The target is the hydrogenase maturation protein HypC from Mycobacteriaceae. Its binding site combines strands and loops, with hydrophobic side chains alongside polar and acidic ones.

Target sequence: MCLGIPGQVVHMLEGYGDQLALVDVAGEHRKVNVGMLPEETFAPGDWVIIHMGFVVEKTDKAGADAAMEGLELMGRGRDIELSP

Starting minibinder, 63 residues in three helices: MSEPDRELYEKMASNLREMGDSLSEEEVRALAEEYIRRGRPNKAEMLMRAGRDVMAERAAAAQ

Predicted starting complex, target first:
């Protein structure tokens, strides 16, 4: 049931053929490959699901919250995009 | 191959080439299997095709 790790787009990285984005994952910025979704655009604040260094799904806050709750059931991740 | 499929294939292949040897054949297959699980068999097919082609390029260059 591990469907991926939620993240939030910070911005696209220029100079990489528009295939890398900087994504905030649990408070760390990561370079994540978006090339599996070439039909999508990514803007700051967009929510994504990450698997093996690739964005595999563009989602919304509700989808990211659901993914985070699944991770909490398997471990402890209280600081990621939970309601105050 | 349709135009959207070719475009998807090409971008996936370009990304795989850029990562060099840091992404294994097993990891490519695992990602494709994840797309199958997510109901995206066309993306899985394009990824599998791109992965096979890039790995074949690497194998030929190593010989």
């Amino acid at each position: 049931m591990c469907l991926g790790i939620p993240g939030q787009v910070v911005h696209m990285l220029e100079g990489y053929g528009d295939q890398l984005a900087l994504v905030d994952v649990a408070g760390e910025h990561r370079k994540v490959n978006v090339g599996m979704l070439p039909e999508e655009t990514f803007a700051p604040g967009d929510w994504v699901i990450i698997h093996m260094g690739f964005v595999v799904e563009k989602t919304d806050k509700a989808g990211a919250d659901a993914a985070m709750e699944g991770l909490e059931l398997m471990g402890r991740g209280r600081d990621i995009e939970l309601s105050p | 191959m349709s135009e959207p499929d070719r475009e998807l294939y090409e971008k996936m292949a370009s990304n795989l080439r850029e990562m060099g040897d840091s992404l294994s054949e097993e990891e490519v297959r695992a990602l494709a299997e994840e797309y199958i699980r997510r109901g995206r068999p066309n993306k899985a097919e394009m990824l599998m095709r791109a992965g096979r082609d890039v790995m074949a390029e690497r194998a030929a260059a190593a010989q």

All effects on binding described here, like the structures, come from computer prediction rather than experiment. Each round mutates the incumbent, the best binder so far.

## Round 1

Problem: Is N15→S in helix 1 expected to increase affinity?

Solution: No, little change is expected. Asparagine hydrogen-bonds to target Q19 and packs against Q19 and G35. Serine instead bonds to target N33 and touches L20, while binder E34 loses target H51. The changes may roughly cancel, and N15 stays.

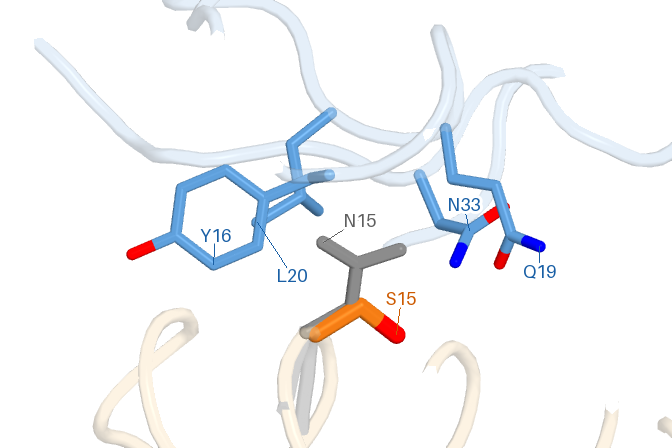
N15→S near target Y16, Q19, L20 and N33, with the old side chain gray, the new orange and target residues blue. Only one of the repeated predictions is pictured each time, with dashes for its possible hydrogen bonds; the description keeps to bonds found in a majority of the models.

## Round 2

Problem: How does the loop variant L23→M bind compared with the incumbent?

Solution: It is predicted to bind about equally well. Both flexible hydrophobic side chains rest against target F54, and L23 stays.

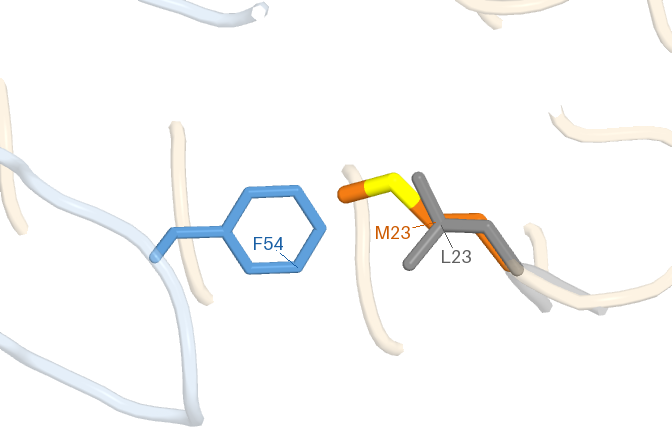
L23→M beside target F54.

## Round 3

Problem: Is a variant with A13→K and E18→L, both in helix 1, likely to gain or lose affinity?

Solution: A gain is predicted, and it becomes the incumbent. Glutamate only grazes target Y16 and Q19, whereas leucine lies against both and L20, plausibly burying more surface. Binder N15 also reaches target M36. Position 13 has no stable contact either way, though this round cannot separate the mutations.

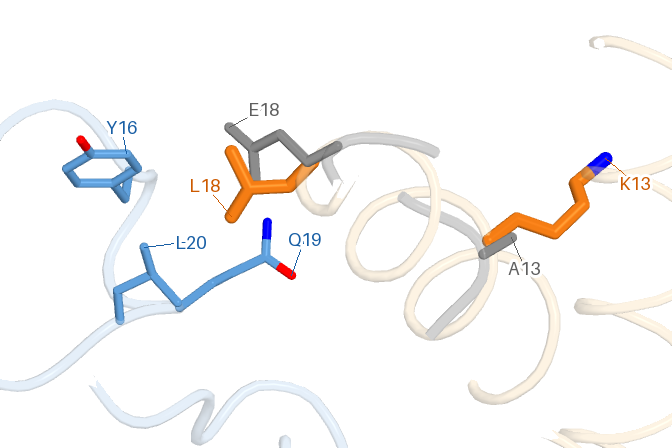
E18→L and A13→K, with target Y16, Q19 and L20.

## Round 4

Problem: Does L18→E weaken or strengthen the association?

Solution: It greatly weakens the modelled association. Without leucine against target Y16, Q19 and L20, no reliable binding arrangement emerges. Since K13 remains, this reversal isolates the value of L18.

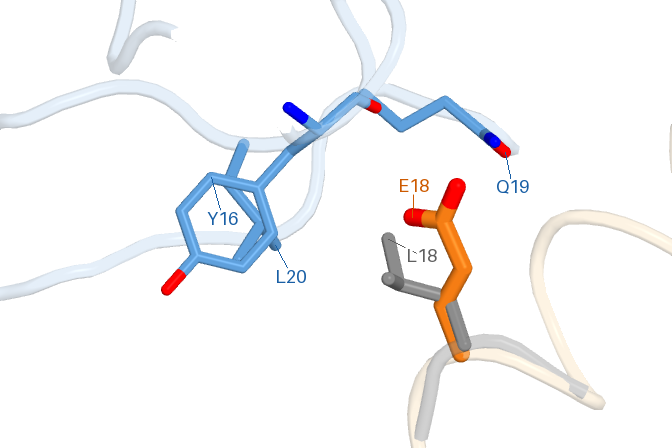
L18→E overlaid on the earlier pose, near target Y16, Q19 and L20.

## Round 5

Problem: Are L23→I in the loop and L31→D in helix 2 expected to increase affinity?

Solution: No, a large decrease is expected. Both leucines touch target F54, and the variant cannot be placed with confidence. Burying aspartate's charge there is probably costly, but isoleucine may contribute.

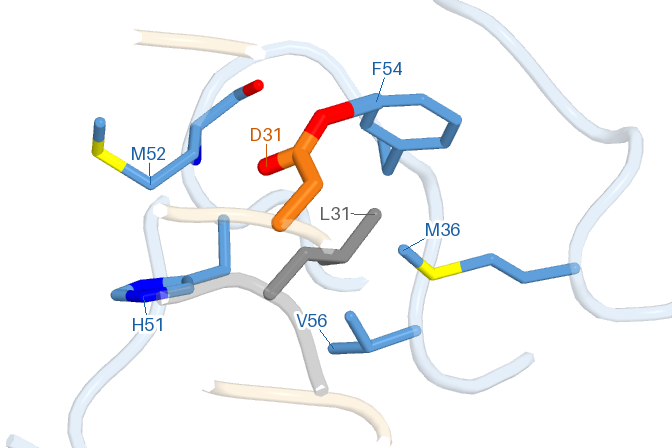
L31→D with target M36, H51, M52, F54 and V56.

## Round 6

Problem: How does a variant with the loop mutations G20→L and R40→G compare with the incumbent?

Solution: It is predicted to bind far more weakly, in an uncertain position. Binder G20 has no lasting contact, while R40 forms a salt bridge with target E39. Losing that bridge or altering loop flexibility could be responsible.

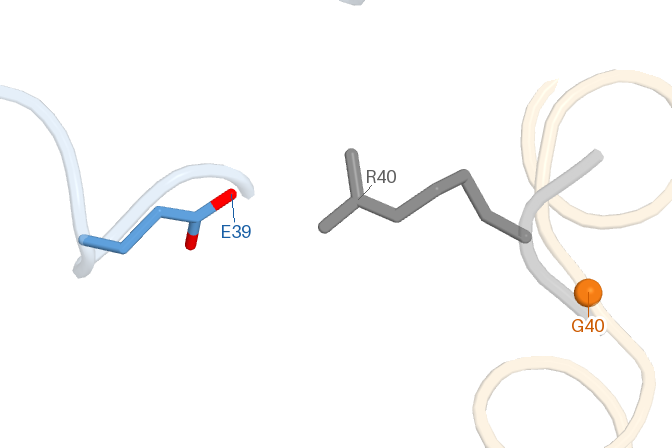
R40→G overlaid on the earlier pose, beside target E39.

## Round 7

Problem: Are R37→E in helix 2 and R40→M in the following loop likely to raise or lower affinity?

Solution: Predicted affinity falls sharply, with no dependable pose. Methionine cannot replace R40's bridge to target E39. Binder R37 makes no stable contact, but reversing its charge near an acidic surface may also hurt.

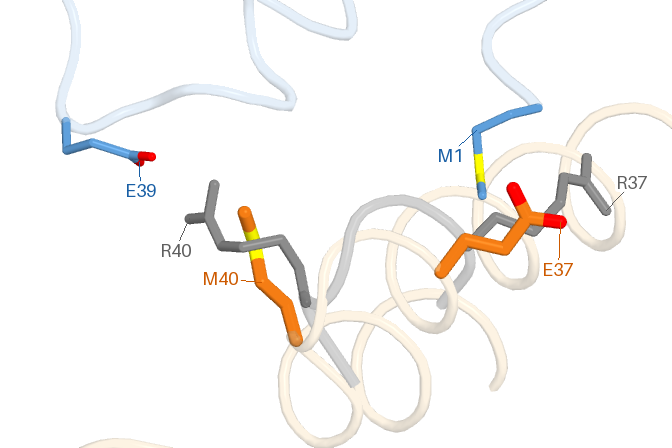
R37→E and R40→M with target M1 and E39.

## Round 8

Problem: Does L23→Y in the loop weaken or strengthen the association?

Solution: It weakens the computed association. Tyrosine loses leucine's contact with target F54, and binder Y35 leaves target V56. The rigid ring may fit poorly where methionine can adapt.

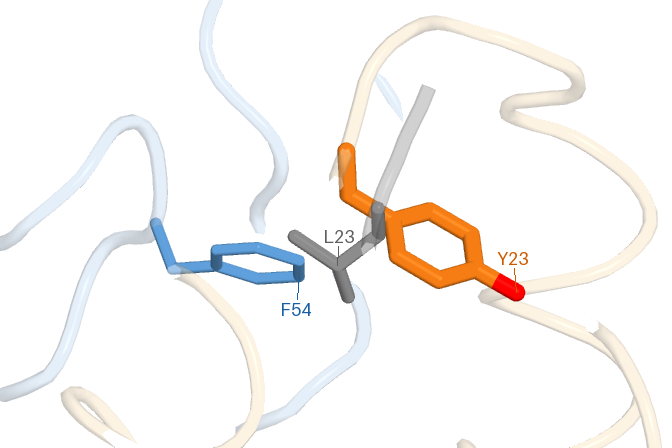
L23→Y beside target F54.

## Round 9

Problem: Is K11→D in helix 1 expected to increase affinity?

Solution: No, a steep decrease is expected, and the binder's placement becomes unreliable. Lysine's long chain lies against target P38. Aspartate is probably too short to substitute, and adds negative charge near the target loop carrying E39.

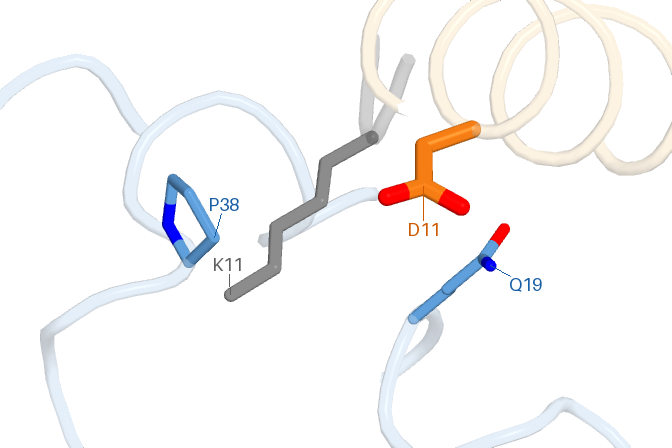
K11→D with target Q19 and P38.

## Round 10

Problem: How do N15→D in helix 1 and R37→F in helix 2 together affect binding?

Solution: Predicted binding is much weaker, with no convincing pose. In the incumbent, N15 hydrogen-bonds to target Q19 and N33. Aspartate's side chain cannot donate such bonds, a plausible cause, although replacing the noncontacting R37 could also matter.

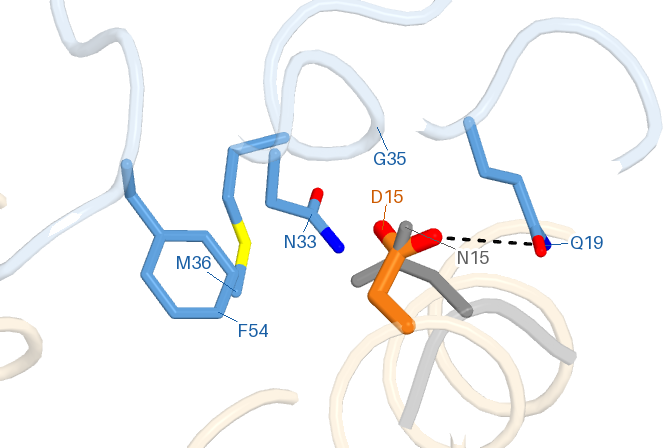
N15→D with target Q19, N33, G35, M36 and F54.

## Round 11

Problem: Is a variant with L31→Y in helix 2 and K43→F in helix 3 likely to gain or lose affinity?

Solution: A large loss is predicted, leaving the complex poorly defined. Tyrosine may crowd leucine's place against target F54. Phenylalanine cannot make lysine's salt bridge to target E39 or hydrogen bond to the M36 backbone. Either could explain the loss.

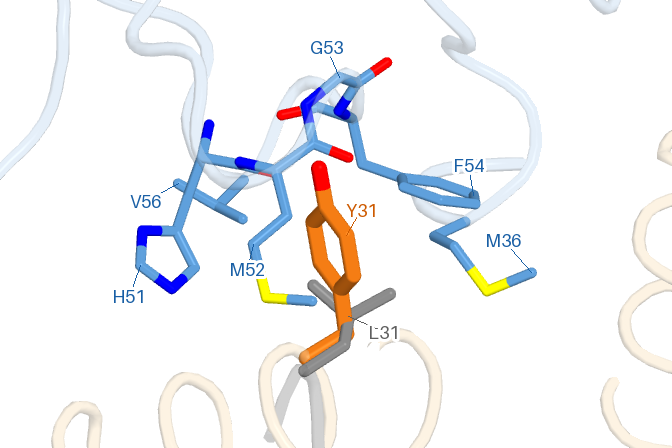
L31→Y overlaid on the earlier pose, with target M36, H51, M52, G53, F54 and V56.

## Round 12

Problem: Does L31→I weaken or strengthen the association?

Solution: It weakens the modelled association. Isoleucine retains target F54 and adds M52, so the contacts do not explain this. Its branching near the backbone may suit helix 2 less well.

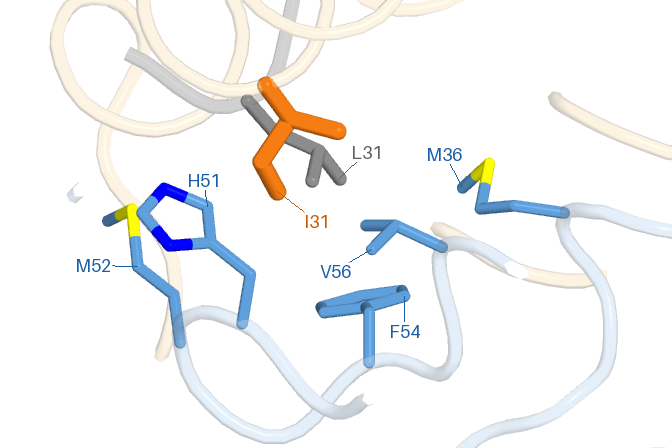
L31→I with target M36, H51, M52, F54 and V56.

## Round 13

Problem: Is L23→N in the loop expected to increase affinity?

Solution: No, a decrease is expected. Asparagine still touches target F54, but its polar amide probably suits the ring less well. Binder M19 shifts from target F54 to L20 and N33, and binder Y35 loses target V56.

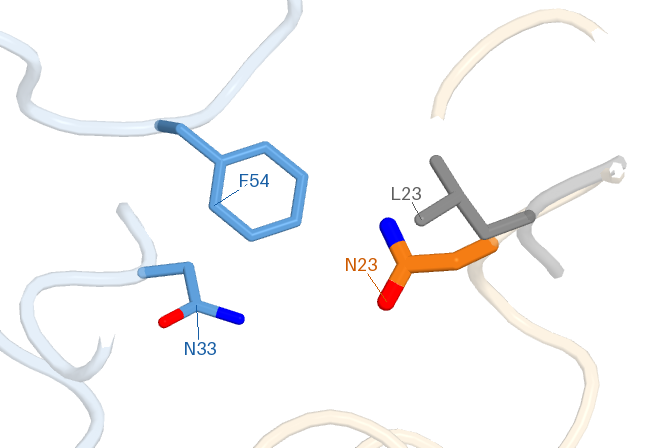
L23→N with target N33 and F54.

## Round 14

Problem: How does the helix 1 variant L16→E bind compared with the incumbent?

Solution: It is predicted to bind far more weakly, without a trustworthy pose. Leucine sits against target M36, a nonpolar setting where a charge is probably hard to bury.

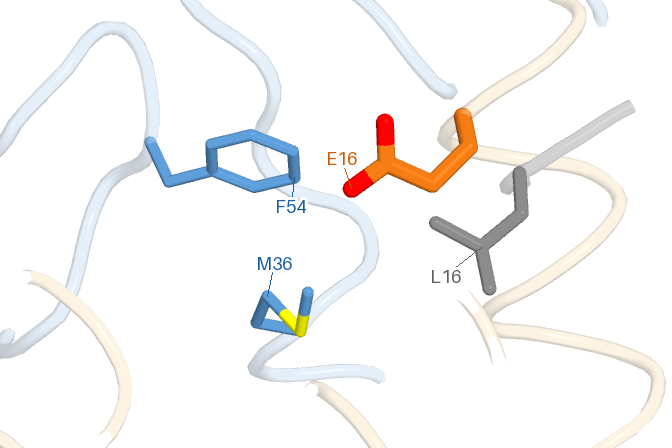
L16→E with target M36 and F54.

## Round 15

Problem: Are M12→Q in helix 1 and L47→F in helix 3 likely to raise or lower affinity?

Solution: They lower predicted affinity. Both positions lose target M36, and binder L8 and K11 lose target P38. New contacts with target N33 and F54 apparently fail to compensate. Glutamine's polarity, phenylalanine's bulk or both may be responsible.

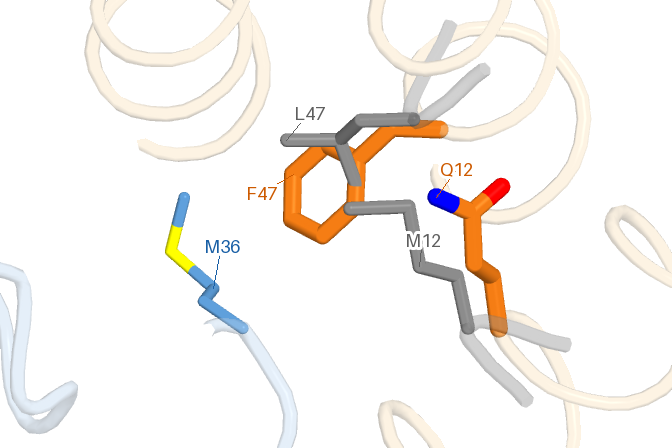
M12→Q and L47→F with target M36.

## Round 16

Problem: Does Y35→F in helix 2 weaken or strengthen the association?

Solution: It greatly strengthens the computed association and joins the incumbent. The ring still meets target M36, L37 and V56, while binder L31 gains target M36. Removing the hydroxyl probably avoids burying a polar group in this hydrophobic patch.

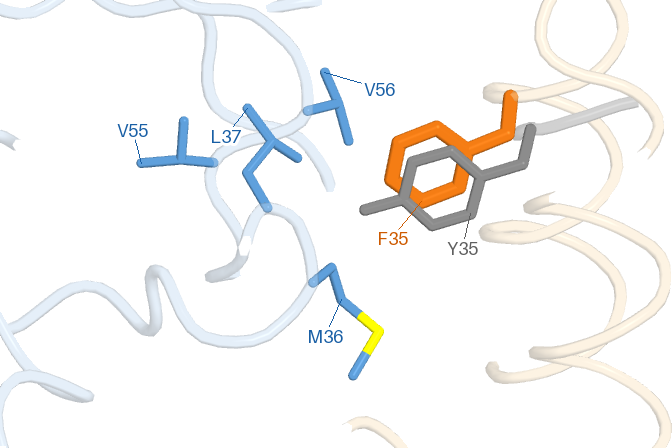
Y35→F with target M36, L37, V55 and V56.

## Round 17

Problem: Is E25→L in helix 2 expected to increase affinity?

Solution: Yes, an increase is expected, and the mutation is kept. Neither side chain consistently touches the target, so contacts offer no explanation.

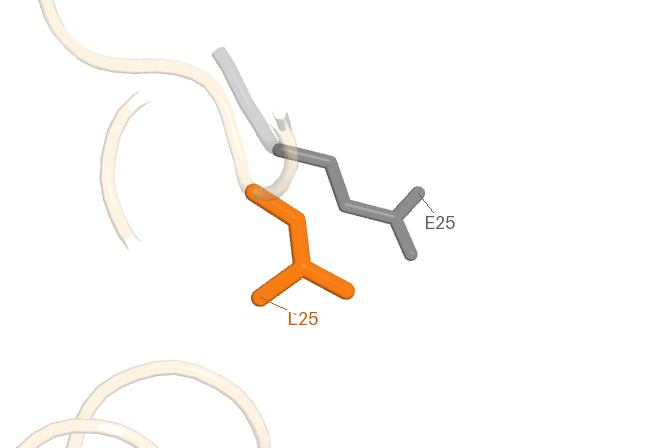
E25→L, with no target residue close enough to draw.

## Round 18

Problem: How does the helix 2 variant R38→W bind compared with the incumbent?

Solution: It is predicted to bind much more weakly, so R38 stays. Arginine touches target V56 and forms a salt bridge with E57. Tryptophan contacts target I49, V56 and E57, while binder R40 picks up a bridge to E57. These apparently cannot replace the original charge pair.

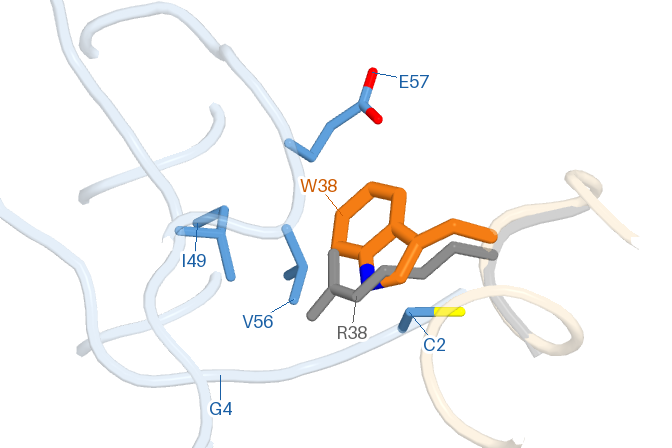
R38→W with target C2, G4, I49, V56 and E57.

## What the target wants

The best design carries A13→K, E18→L, E25→L and Y35→F, and its predicted binding is far better than the starting design's.

Final sequence: MSEPDRELYEKMKSNLRLMGDSLSLEEVRALAEEFIRRGRPNKAEMLMRAGRDVMAERAAAAQ

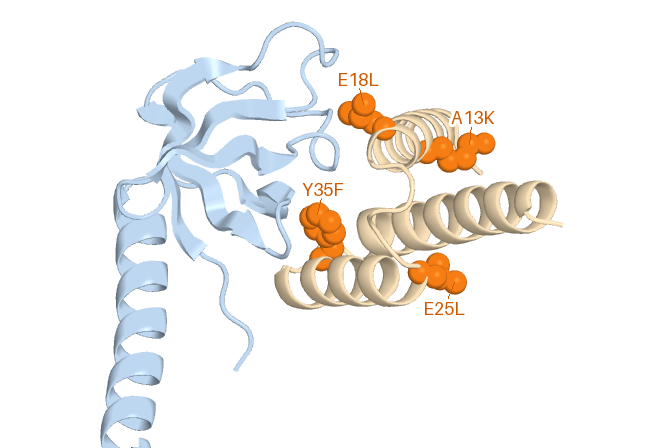
The final complex, with the target pale blue, the binder pale orange and mutated side chains as orange spheres.

The predictions favor a hydrophobic center: binder M12, L31, F35 and L47 around target M36, and binder M19, L23 and L31 against target F54. They prefer phenylalanine to tyrosine at 35, leucine to isoleucine at 31, and leucine or methionine at 23. Leucine also outperforms glutamate at 16, 18 and, for unclear reasons, 25.

Around that center, they favor keeping binder K11 against target P38 and binder R38 paired with target E57. With less direct evidence, they support a neutral hydrogen-bonding residue at binder position 15, and binder R40 and K43 facing target E39. They argue against acidic residues in the hydrophobic center, tyrosine or asparagine at 23, and trading salt bridges for extra bulk.